Questions and predictions on a minibinder for a phage Gp37/Gp68 family protein

Target, phage Gp37/Gp68 family protein: MGANSKIEWTTHTFNPWWGCTKVSEACKHCYAEAWAKRVGQNVWGPKPERRFLSDNHWRQPLKWNRDAEGADERPRVFCASMADVFEDRDELLETRDRLFDLIEATPNLDWLLLTKRPQNVARLARWTDNWPDNVWLGTTVELQTRADELLPYLESIPAKVRFISAEPLLGPLDLKKWLGSTIDWVITGGESGPKARPASPLWFRDLHAQCMEQEVAFHFKQWGDWAPGDGINLLTAKRTATAKAADGTEMIRIGKKLAGRKLDGQEWDQLPQRAAT
Starting binder, a 65-residue minibinder: MEDLYHGDMADVAQFMADVLEDPTPEEAERHRRILEEMVKEHPGSDDYEEMLEIWVKLVEIRNKQ

Modelled complex:
């Protein structure tokens, strides 16, 4: 009866703590807070911008690890969707160390550590030259200036798989000097939410072409709220606005569900081959 | 193929399930009704509809484990 053979949910998420450090994360915290208040439960603890989770929560990856023993493919655990593992705060030292213990105790899981702070990794990680075989390290870059600033730090870390989350994609990216040699996987997508901006289809196409040329895995997660206007049935859209993307492409705001995740007629769900070596 | 469990509302629903310690079927139904009320209170918002949809699927998945 595992997680479910018929459900398309093939990865886990694990948050070692709760943190509110960005505008989009603040929006997620606001939704969670409104929900918890209606239920009548205090989920925040003594400091509203920081929540540490129960021992039962910390036991879940041990169950996933046992269930995955002998599997052909390691389940992937995204860590973390509501926090940054490499946030440099003294109050996080003990809990981060507990996370590293958990990672080392769960060799049947691939841990995908996503950070906006790759500059902190060399100092805060437990590992230097001997990163575990089941740890992937990624960083978020939305724009070229962020890529230029942050990717040199990611380059210095010998994790099994190194990846980029270009979500949301806010401008064109030229990653040629890092793809293949440093970056094994690129995840990208457009922006969602009240102030979502349209992303040019040319940005995604160029990024896809760069990845294919260097044999780097490419994952196109979603268009976000804005999609190219051709082929859109406006009669089914709940909210419709139009705008031109930066390259002049006509874009229609139809919400992420209707905008979908096909780039040039295809879904792109590639996983890095380096994960298997 | 994974689709409905990605994005900000999926992160919120997964987090709430974890923080609320994976509710029993009866507790999950109470949360579902609360989310339905929140959807009615925000009739132009896709976010609450998405949270409700994801919550229902998460509970279904976890009940099969």
């Amino acid at each position: 009866m595992g997680a479910n053979s018929k459900i398309e949910w093939t990865t886990h998420t694990f948050n070692p703590w709760w943190g509110c450090t960005k505008v989009s994360e603040a929006c997620k915290h606001c939704y969670a807070e409104a929900w918890a208040k209606r239920v009548g439960q205090n989920v925040w603890g003594p400091k509203p911008e920081r929540r540490f989770l129960s021992d039962n929560h910390w036991r879940q990856p041990l169950k996933w690890n046992r269930d995955a023993e002998g599997a052909d493919e390691r389940p992937r655990v995204f860590c973390a969707s509501m926090a940054d593992v490499f946030e440099d705060r003294d109050e996080l030292l003990e809990t981060r160390d507990r996370l590293f213990d958990l990672i080392e105790a769960t060799p049947n899981l691939d841990w995908l550590l996503l950070t906006k702070r790759p500059q902190n990794v060399a100092r805060l990680a437990r590992w230097t030259d001997n990163w575990p075989d089941n740890v992937w390290l990624g960083t978020t870059v939305e724009l070229q200036t962020r890529a230029d600033e942050l990717l040199p730090y990611l380059e210095s870390i010998p994790a099994k798989v190194r990846f980029i989350s270009a979500e949301p994609l806010l401008g064109p990216l030229d990653l040629k000097k890092w793809l293949g040699s440093t970056i094994d996987w690129v995840i990208t997508g457009g922006e969602s939410g009240p102030k979502a901006r349209p992303a040019s289809p040319l940005w995604f196409r160029d990024l896809h072409a760069q990845c294919m040329e260097q044999e780097v895995a490419f994952h196109f997660k979603q268009w976000g709220d804005w999609a190219p206007g051709d082929g859109i049935n406006l009669l089914t859209a709940k909210r419709t606005a139009t705008a031109k993307a930066a390259d002049g492409t006509e874009m229609i705001r139809i919400g992420k569900k209707l905008a979908g995740r096909k780039l040039d007629g295809q879904e792109w769900d590639q996983l890095p081959q380096r994960a298997a070596t | 193929m994974e689709d409905l469990y990605h994005g900000d509302m999926a992160d919120v629903a997964q987090f709430m399930a974890d923080v609320l310690e994976d509710p029993t079927p009866e507790e999950a139904e109470r949360h579902r009704r609360i989310l339905e009320e929140m959807v009615k209170e925000h009739p132009g918002s896709d976010d609450y509809e998405e949270m409700l949809e994801i919550w229902v699927k998460l509970v279904e998945i976890r009940n099969k484990q």

The target site centers on a helix carrying Tyr31, Ala32, Trp35, Arg38 and Val39. Around it lie loops with Trp18, His29, Ser81, Met82 and Pro194, and a basic patch that includes Lys238, Arg239, Arg253, Lys256 and Lys257. The binder has three helices joined by loops. All structures and binding effects here are computed estimates, and only experiments could confirm them.

1. What do p.Glu21Leu, in binder helix 1, and p.Met51Trp, in helix 3, do to the starting design? Prediction: the pair is predicted to bind more weakly, so the start remains the best design so far. Glu21 only grazes target Ser54, and Leu21 holds no lasting contact. Trp51 still packs against target Tyr31 and Trp35, as Met51 does. The binder shifts, and its Val12 and Asp8 lose their packing on target Lys28. The contacts at the two mutated positions do not explain the size of the drop.

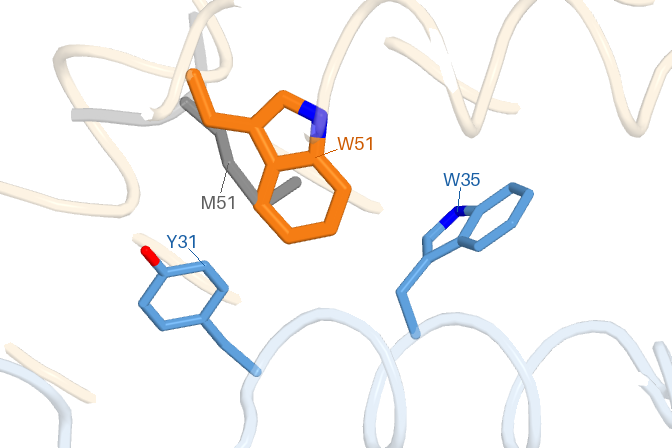
Close-up of p.Met51Trp near target Tyr31 and Trp35, with the old side chain gray, the new one orange and the target's residues blue. In every panel, a dashed line is a polar contact in that particular model; the text goes by what most predictions agree on, which may be fewer bonds.

2. Can smaller or more polar side chains replace two methionines of the starting design, through p.Met16Ala in helix 1 and p.Met51Tyr in helix 3? Prediction: this design is predicted to bind more weakly, and neither mutation is kept. Met16 packs on target Ala32, Trp35 and Ala36, whereas Ala16 reaches only Trp35. Tyr51 makes just a light contact with Trp35 and loses Tyr31. A likely reason is lost hydrophobic contact, though the two mutations cannot be separated.

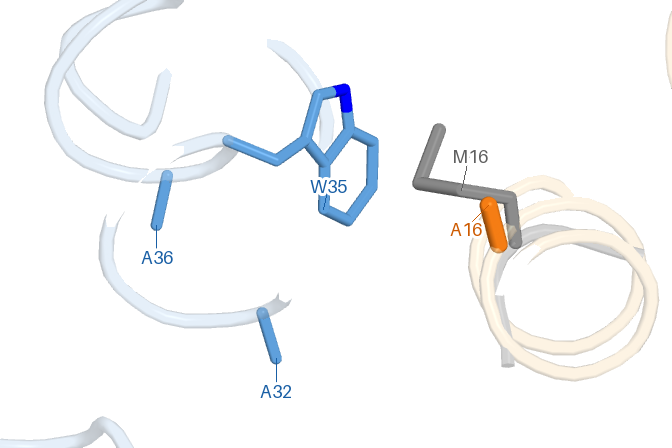
Close-up of p.Met16Ala with target Ala32, Trp35 and Ala36.

3. How does the starting design respond to p.Glu2Ile in the first loop, p.Met16Val in helix 1 and p.Tyr48Leu in helix 3? Prediction: it is predicted to bind far more weakly, and the start stays in place. Val16 keeps target Trp35 and gains Trp44 but gives up Ala32 and Ala36. Leu48 still packs on target Tyr31, and residue 2 has no firm contact before or after. As the binder moves, its Asp11 loses a salt bridge with target Lys28 and its Val12 comes away from Tyr31. Those losses may contribute, but no single mutation can be blamed.

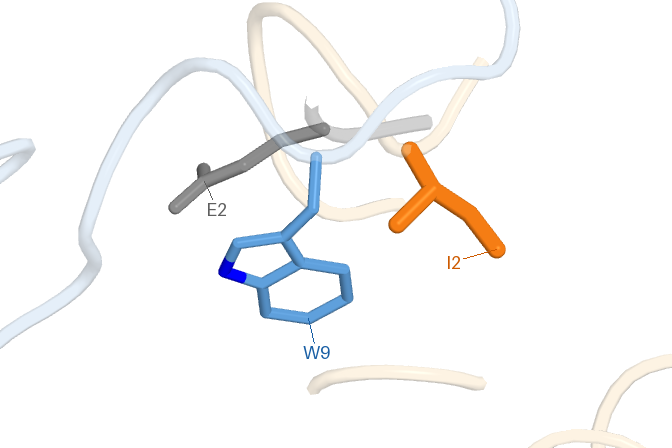
Close-up of p.Glu2Ile near target Trp9, with the old binder laid onto the new pose.

4. What follows from p.Gly44Glu, in the loop before helix 3, and p.Glu49Gln, within that helix? Prediction: binding is expected to stay about the same, so the starting design is still the one to beat. Neither Gly44 nor Glu44 holds a lasting contact here. Glu49 forms a salt bridge with target Lys238, which the uncharged Gln49 cannot. That bridge probably adds little in this setting.

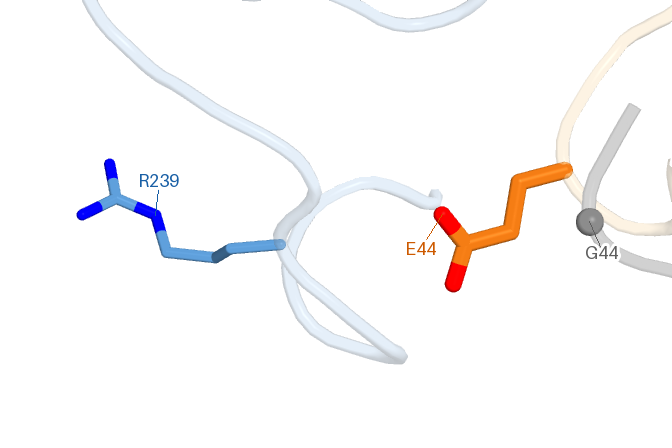
Close-up of p.Gly44Glu near target Arg239.

5. What changes when p.Ile34Val in helix 2 is joined by p.Gly44Glu and p.Ser45Thr in the following loop? Prediction: this design is predicted to bind more tightly, and all three mutations carry forward in a new best design so far. Val34 keeps the packing of Ile34 on target Arg38 and Val39. Glu44, now in a shifted pose, packs on target Pro194 and Arg253. Ser45 has no firm contact, but Thr45 packs on Gly193 and Pro194 and hydrogen-bonds to Asp225. The new loop contacts plausibly help, although the share of each mutation is unknown.

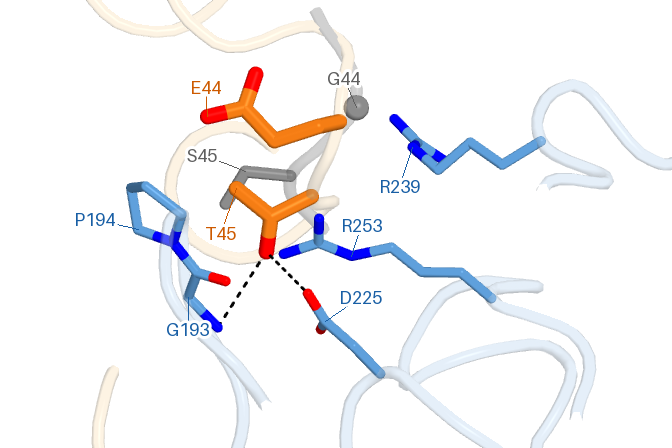
Close-up of p.Ser45Thr and p.Gly44Glu with target Gly193, Pro194, Asp225, Arg239 and Arg253, the old binder laid onto the new pose.

6. Where do p.His6Lys, in the first loop, and p.Glu21Asn, in helix 1, take the best design so far? Prediction: they are predicted to make it bind more tightly, and both are kept. His6 only brushes target Thr11 and Lys221, and Lys6 has no steady partner. Glu21 hydrogen-bonds to target Ser54, a contact Asn21 loses. Elsewhere, binder Asp8 trades a salt bridge with target Lys28 for one with Lys256, and Asp11 gains a hydrogen bond to Thr13. The direct contacts do not explain the gain, which may come from the shifted pose.

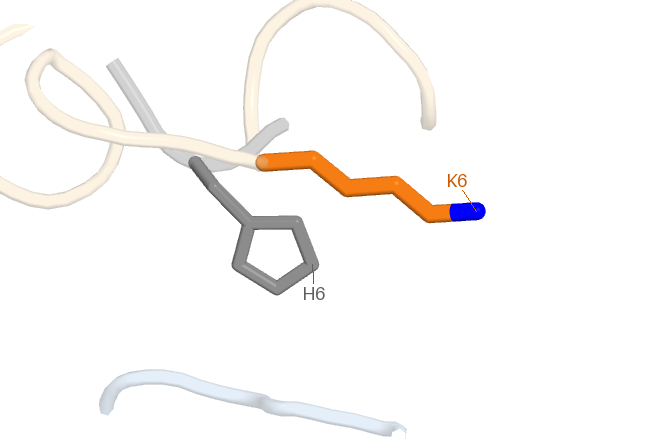
Close-up of p.His6Lys, with the old binder laid onto the new pose and no target residue close enough to be drawn.

7. Does the best design so far accept p.Val12Tyr in helix 1, p.Glu41Lys in helix 2, p.Glu44Lys in the loop and p.Glu53Val in helix 3 together? Prediction: the set is predicted to bind far more weakly, and none of it is kept. Before the change, Val12 packs on target His29 and Ala32, Glu41 pairs with Arg38, and Glu44 packs on Pro194 and Arg253. Afterwards the model gives no reliable placement, so new contacts cannot be read. Placing lysines where acids face target arginines probably hurts, but the bulky Tyr12 may matter as well.

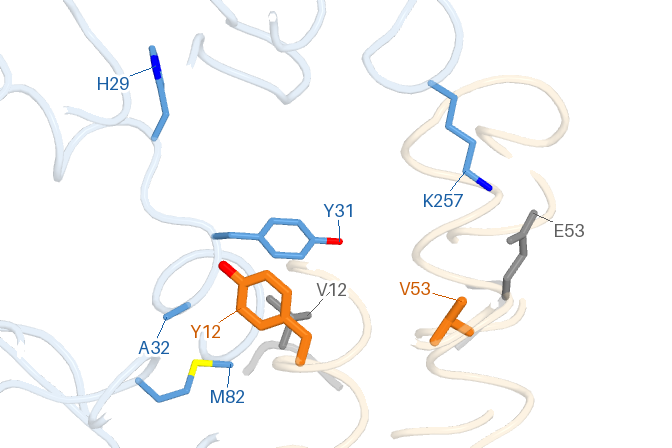
Close-up of p.Val12Tyr and p.Glu53Val with target His29, Tyr31, Ala32, Met82 and Lys257.

8. Would larger aliphatic side chains serve helix 1, through p.Ala10Leu and p.Val12Ile, alongside p.Glu41Gln in helix 2? Prediction: the design is predicted to bind more weakly, and the previous best stands. Ile12 touches more of the target than Val12, adding Lys28, Tyr31, Trp35 and Met82 but losing His29. Leu10 finds no steady contact. Gln41 keeps a hydrogen bond to target Arg38 but not the salt bridge. Losing that charge pairing is one possible cause; the fuller contacts of Ile12 clearly do not rescue the design.

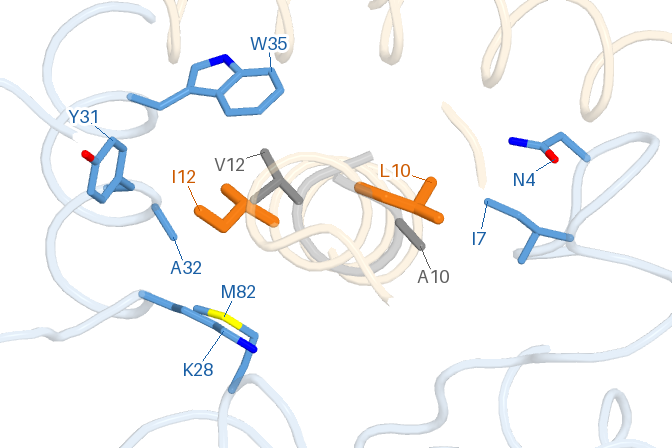
Close-up of p.Val12Ile and p.Ala10Leu with target Asn4, Ile7, Lys28, Tyr31, Ala32, Trp35 and Met82.

9. What do p.Asp11Glu in helix 1, p.Glu41Gln in helix 2 and p.Met51Val in helix 3 do to the best design so far? Prediction: together they are predicted to bind more weakly, and all three are dropped. Asp11 hydrogen-bonds to target Thr13, Asn15 and Ser81, while the longer Glu11 keeps only the bond to Ser81. Gln41 again swaps a salt bridge with Arg38 for a hydrogen bond. Met51 packs on Tyr31, Ala32 and Trp35, but Val51 reaches only Trp35. The smaller side chain probably covers less of this greasy surface, one loss among several.

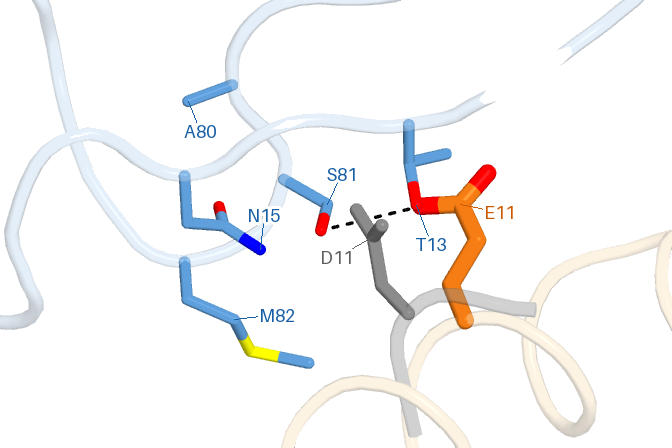
Close-up of p.Asp11Glu with target Thr13, Asn15, Ala80, Ser81 and Met82.

10. How does the best design so far fare with p.Asp3Glu in the first loop and p.Asp47Val at the start of helix 3? Prediction: it is predicted to bind more tightly, and both mutations are carried forward. Residue 3 has no steady contact either way. Asp47 has a salt bridge with target Lys256 and hydrogen bonds at Ser192 and Gly193, but it also sits near the like-charged Asp225. Val47 gives up the polar contacts and packs on Tyr31, Ser192 and Gly193. Relief from the repulsion with Asp225 may outweigh what is lost.

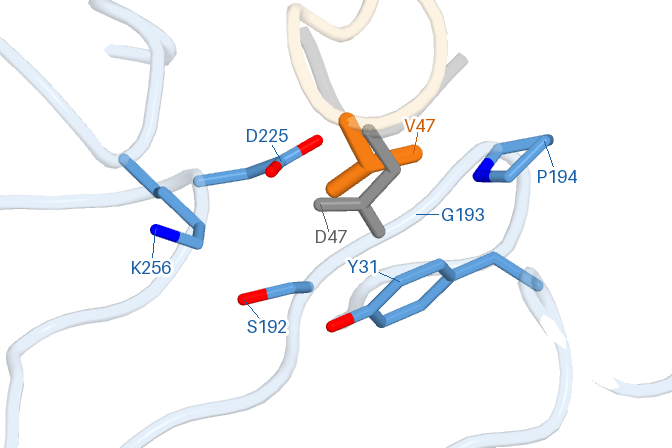
Close-up of p.Asp47Val with target Tyr31, Ser192, Gly193, Pro194, Asp225 and Lys256.

11. What is the combined effect of p.Tyr5Phe in the first loop, p.Asp11Pro and p.Gln14Lys in helix 1, and p.Pro23Ser in the next loop? Prediction: this design is predicted to bind more tightly, and it becomes the best design so far with all four mutations. Residues 5 and 23 lack steady contacts before and after. Asp11 has a salt bridge with target Lys28 and hydrogen bonds to Thr13 and His29; Pro11 only skims the surface. Lys14 keeps the packing of Gln14 on Thr13 and adds a hydrogen bond to Gln60. That bond may help, but the contacts do not show why losing those of Asp11 is tolerated.

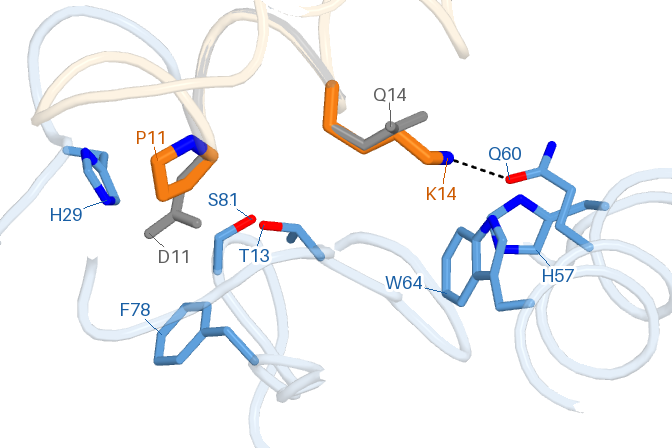
Close-up of p.Asp11Pro and p.Gln14Lys with target Thr13, His29, His57, Gln60, Trp64, Phe78 and Ser81.

12. Can helix 1 take p.Pro11Gln, p.Val12Ile and p.Asp22Ile, with p.His42Tyr in the loop after helix 2? Prediction: the group is predicted to bind far more weakly, and the best design so far is unchanged. Gln11 gains a hydrogen bond to the backbone of target Thr13. Ile12 exchanges Tyr31 for Met82, and Tyr42 packs on Pro194 just as His42 does. Ile22 loses the salt bridge between Asp22 and target Arg51. Swapping an acid for a greasy side chain beside an arginine is a plausible cost, though not an isolated one.

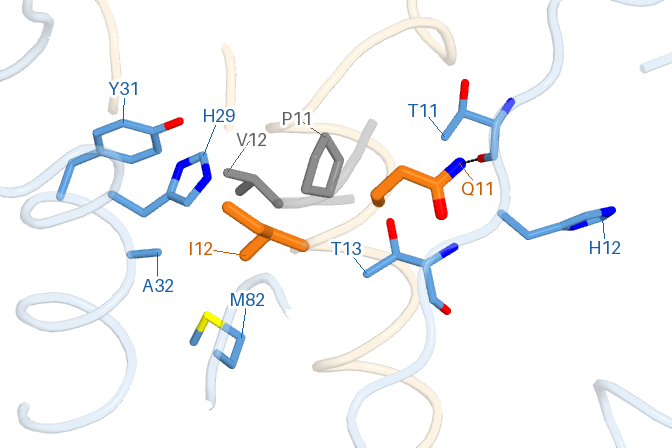
Close-up of p.Val12Ile and p.Pro11Gln with target Thr11, His12, Thr13, His29, Tyr31, Ala32 and Met82.

13. What if the best design so far takes p.Lys14Gln and p.Met16Gln in helix 1, p.His42Tyr in the loop and p.Glu49Gln in helix 3? Prediction: binding is expected to be little changed, and the mutations are not adopted. Gln14 still packs on target Thr13 but loses the hydrogen bond to Gln60. Gln16 packs on Trp35, as Met16 does. Tyr42 keeps Pro194 and gains a hydrogen bond to Arg38, while Gln49 loses salt bridges with Lys238 and Arg239. Gains and losses may roughly cancel.

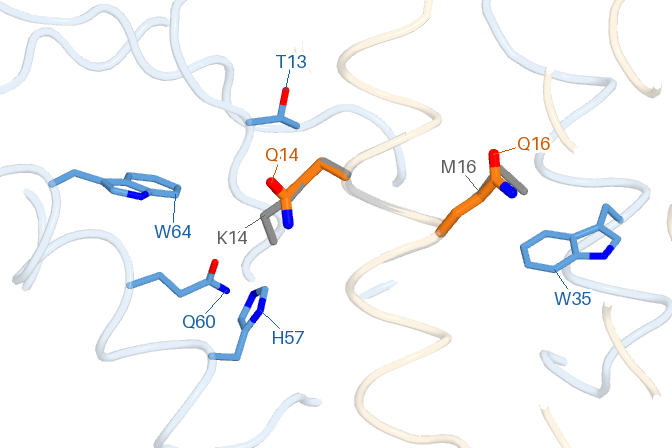
Close-up of p.Lys14Gln and p.Met16Gln with target Thr13, Trp35, His57, Gln60 and Trp64.

14. And what of p.Pro11His with p.Lys14Gln in helix 1, plus p.His42Tyr in the loop? Prediction: this design is predicted to bind about as tightly as the best design so far, which is retained. His11 packs on target Trp9, Phe78 and Ser81 and hydrogen-bonds to Thr10, far more contact than Pro11 makes. Gln14 loses the bond to Gln60, and Tyr42 gains one to Arg38, while binder Glu37 loses its salt bridge with that arginine. The added contacts may be offset by those losses.

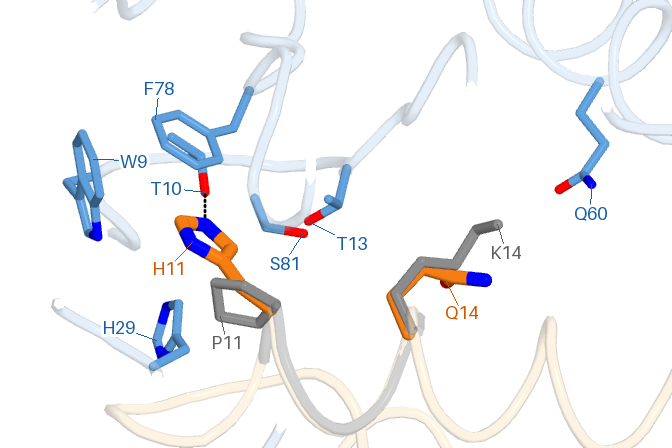
Close-up of p.Pro11His and p.Lys14Gln with target Trp9, Thr10, Thr13, His29, Gln60, Phe78 and Ser81.

The best design overall is the eleventh, which is predicted to bind far more tightly than the start: MEELFKGDMAPVAKFMADVLNDSTPEEAERHRRVLEEMVKEHPETDVYEEMLEIWVKLVEIRNKQ

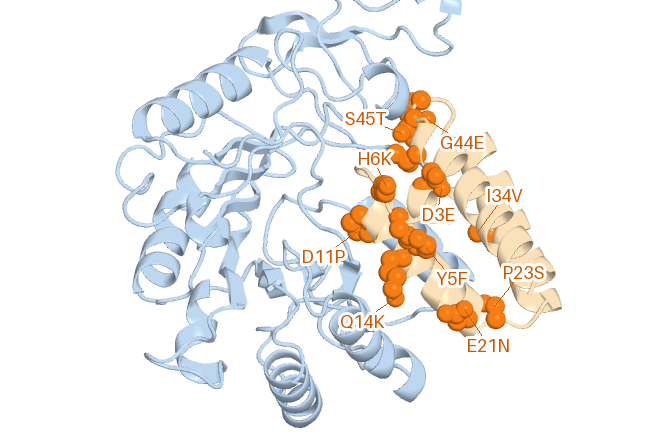
The whole final complex, with the target pale blue, the binder pale orange and the side chains that differ from the start shown as orange spheres.

What does this target want from a binder? The predictions favor a greasy core over target Tyr31 and Trp35, built from binder Val12, Phe15, Val34, Leu35, Met38 and Met51. Valine looks best at 12, since the sets with isoleucine or tyrosine there all fare worse. Methionine looks best at 51, where tryptophan, tyrosine and valine each appear in weaker designs. Always, though, other mutations came along.

Around that core, acids suit the basic residues: Glu37 and Glu41 face Arg38, Asp22 faces Arg51, and Asp8 and Glu50 face Lys256. Glutamine at 41 appears only in weaker sets, but at 49 it accompanies little change, so not every salt bridge seems to count. In the loop before helix 3, Glu44 and Thr45 suit the surface around Pro194, and an uncharged Val47 suits the spot near Asp225. Position 11 has no clear rule, because proline and histidine sit in the stronger sets despite very different contacts. The things to avoid are lysine facing the target's arginines, a lost acid beside Arg51, and the assumption that more contacts mean tighter predicted binding.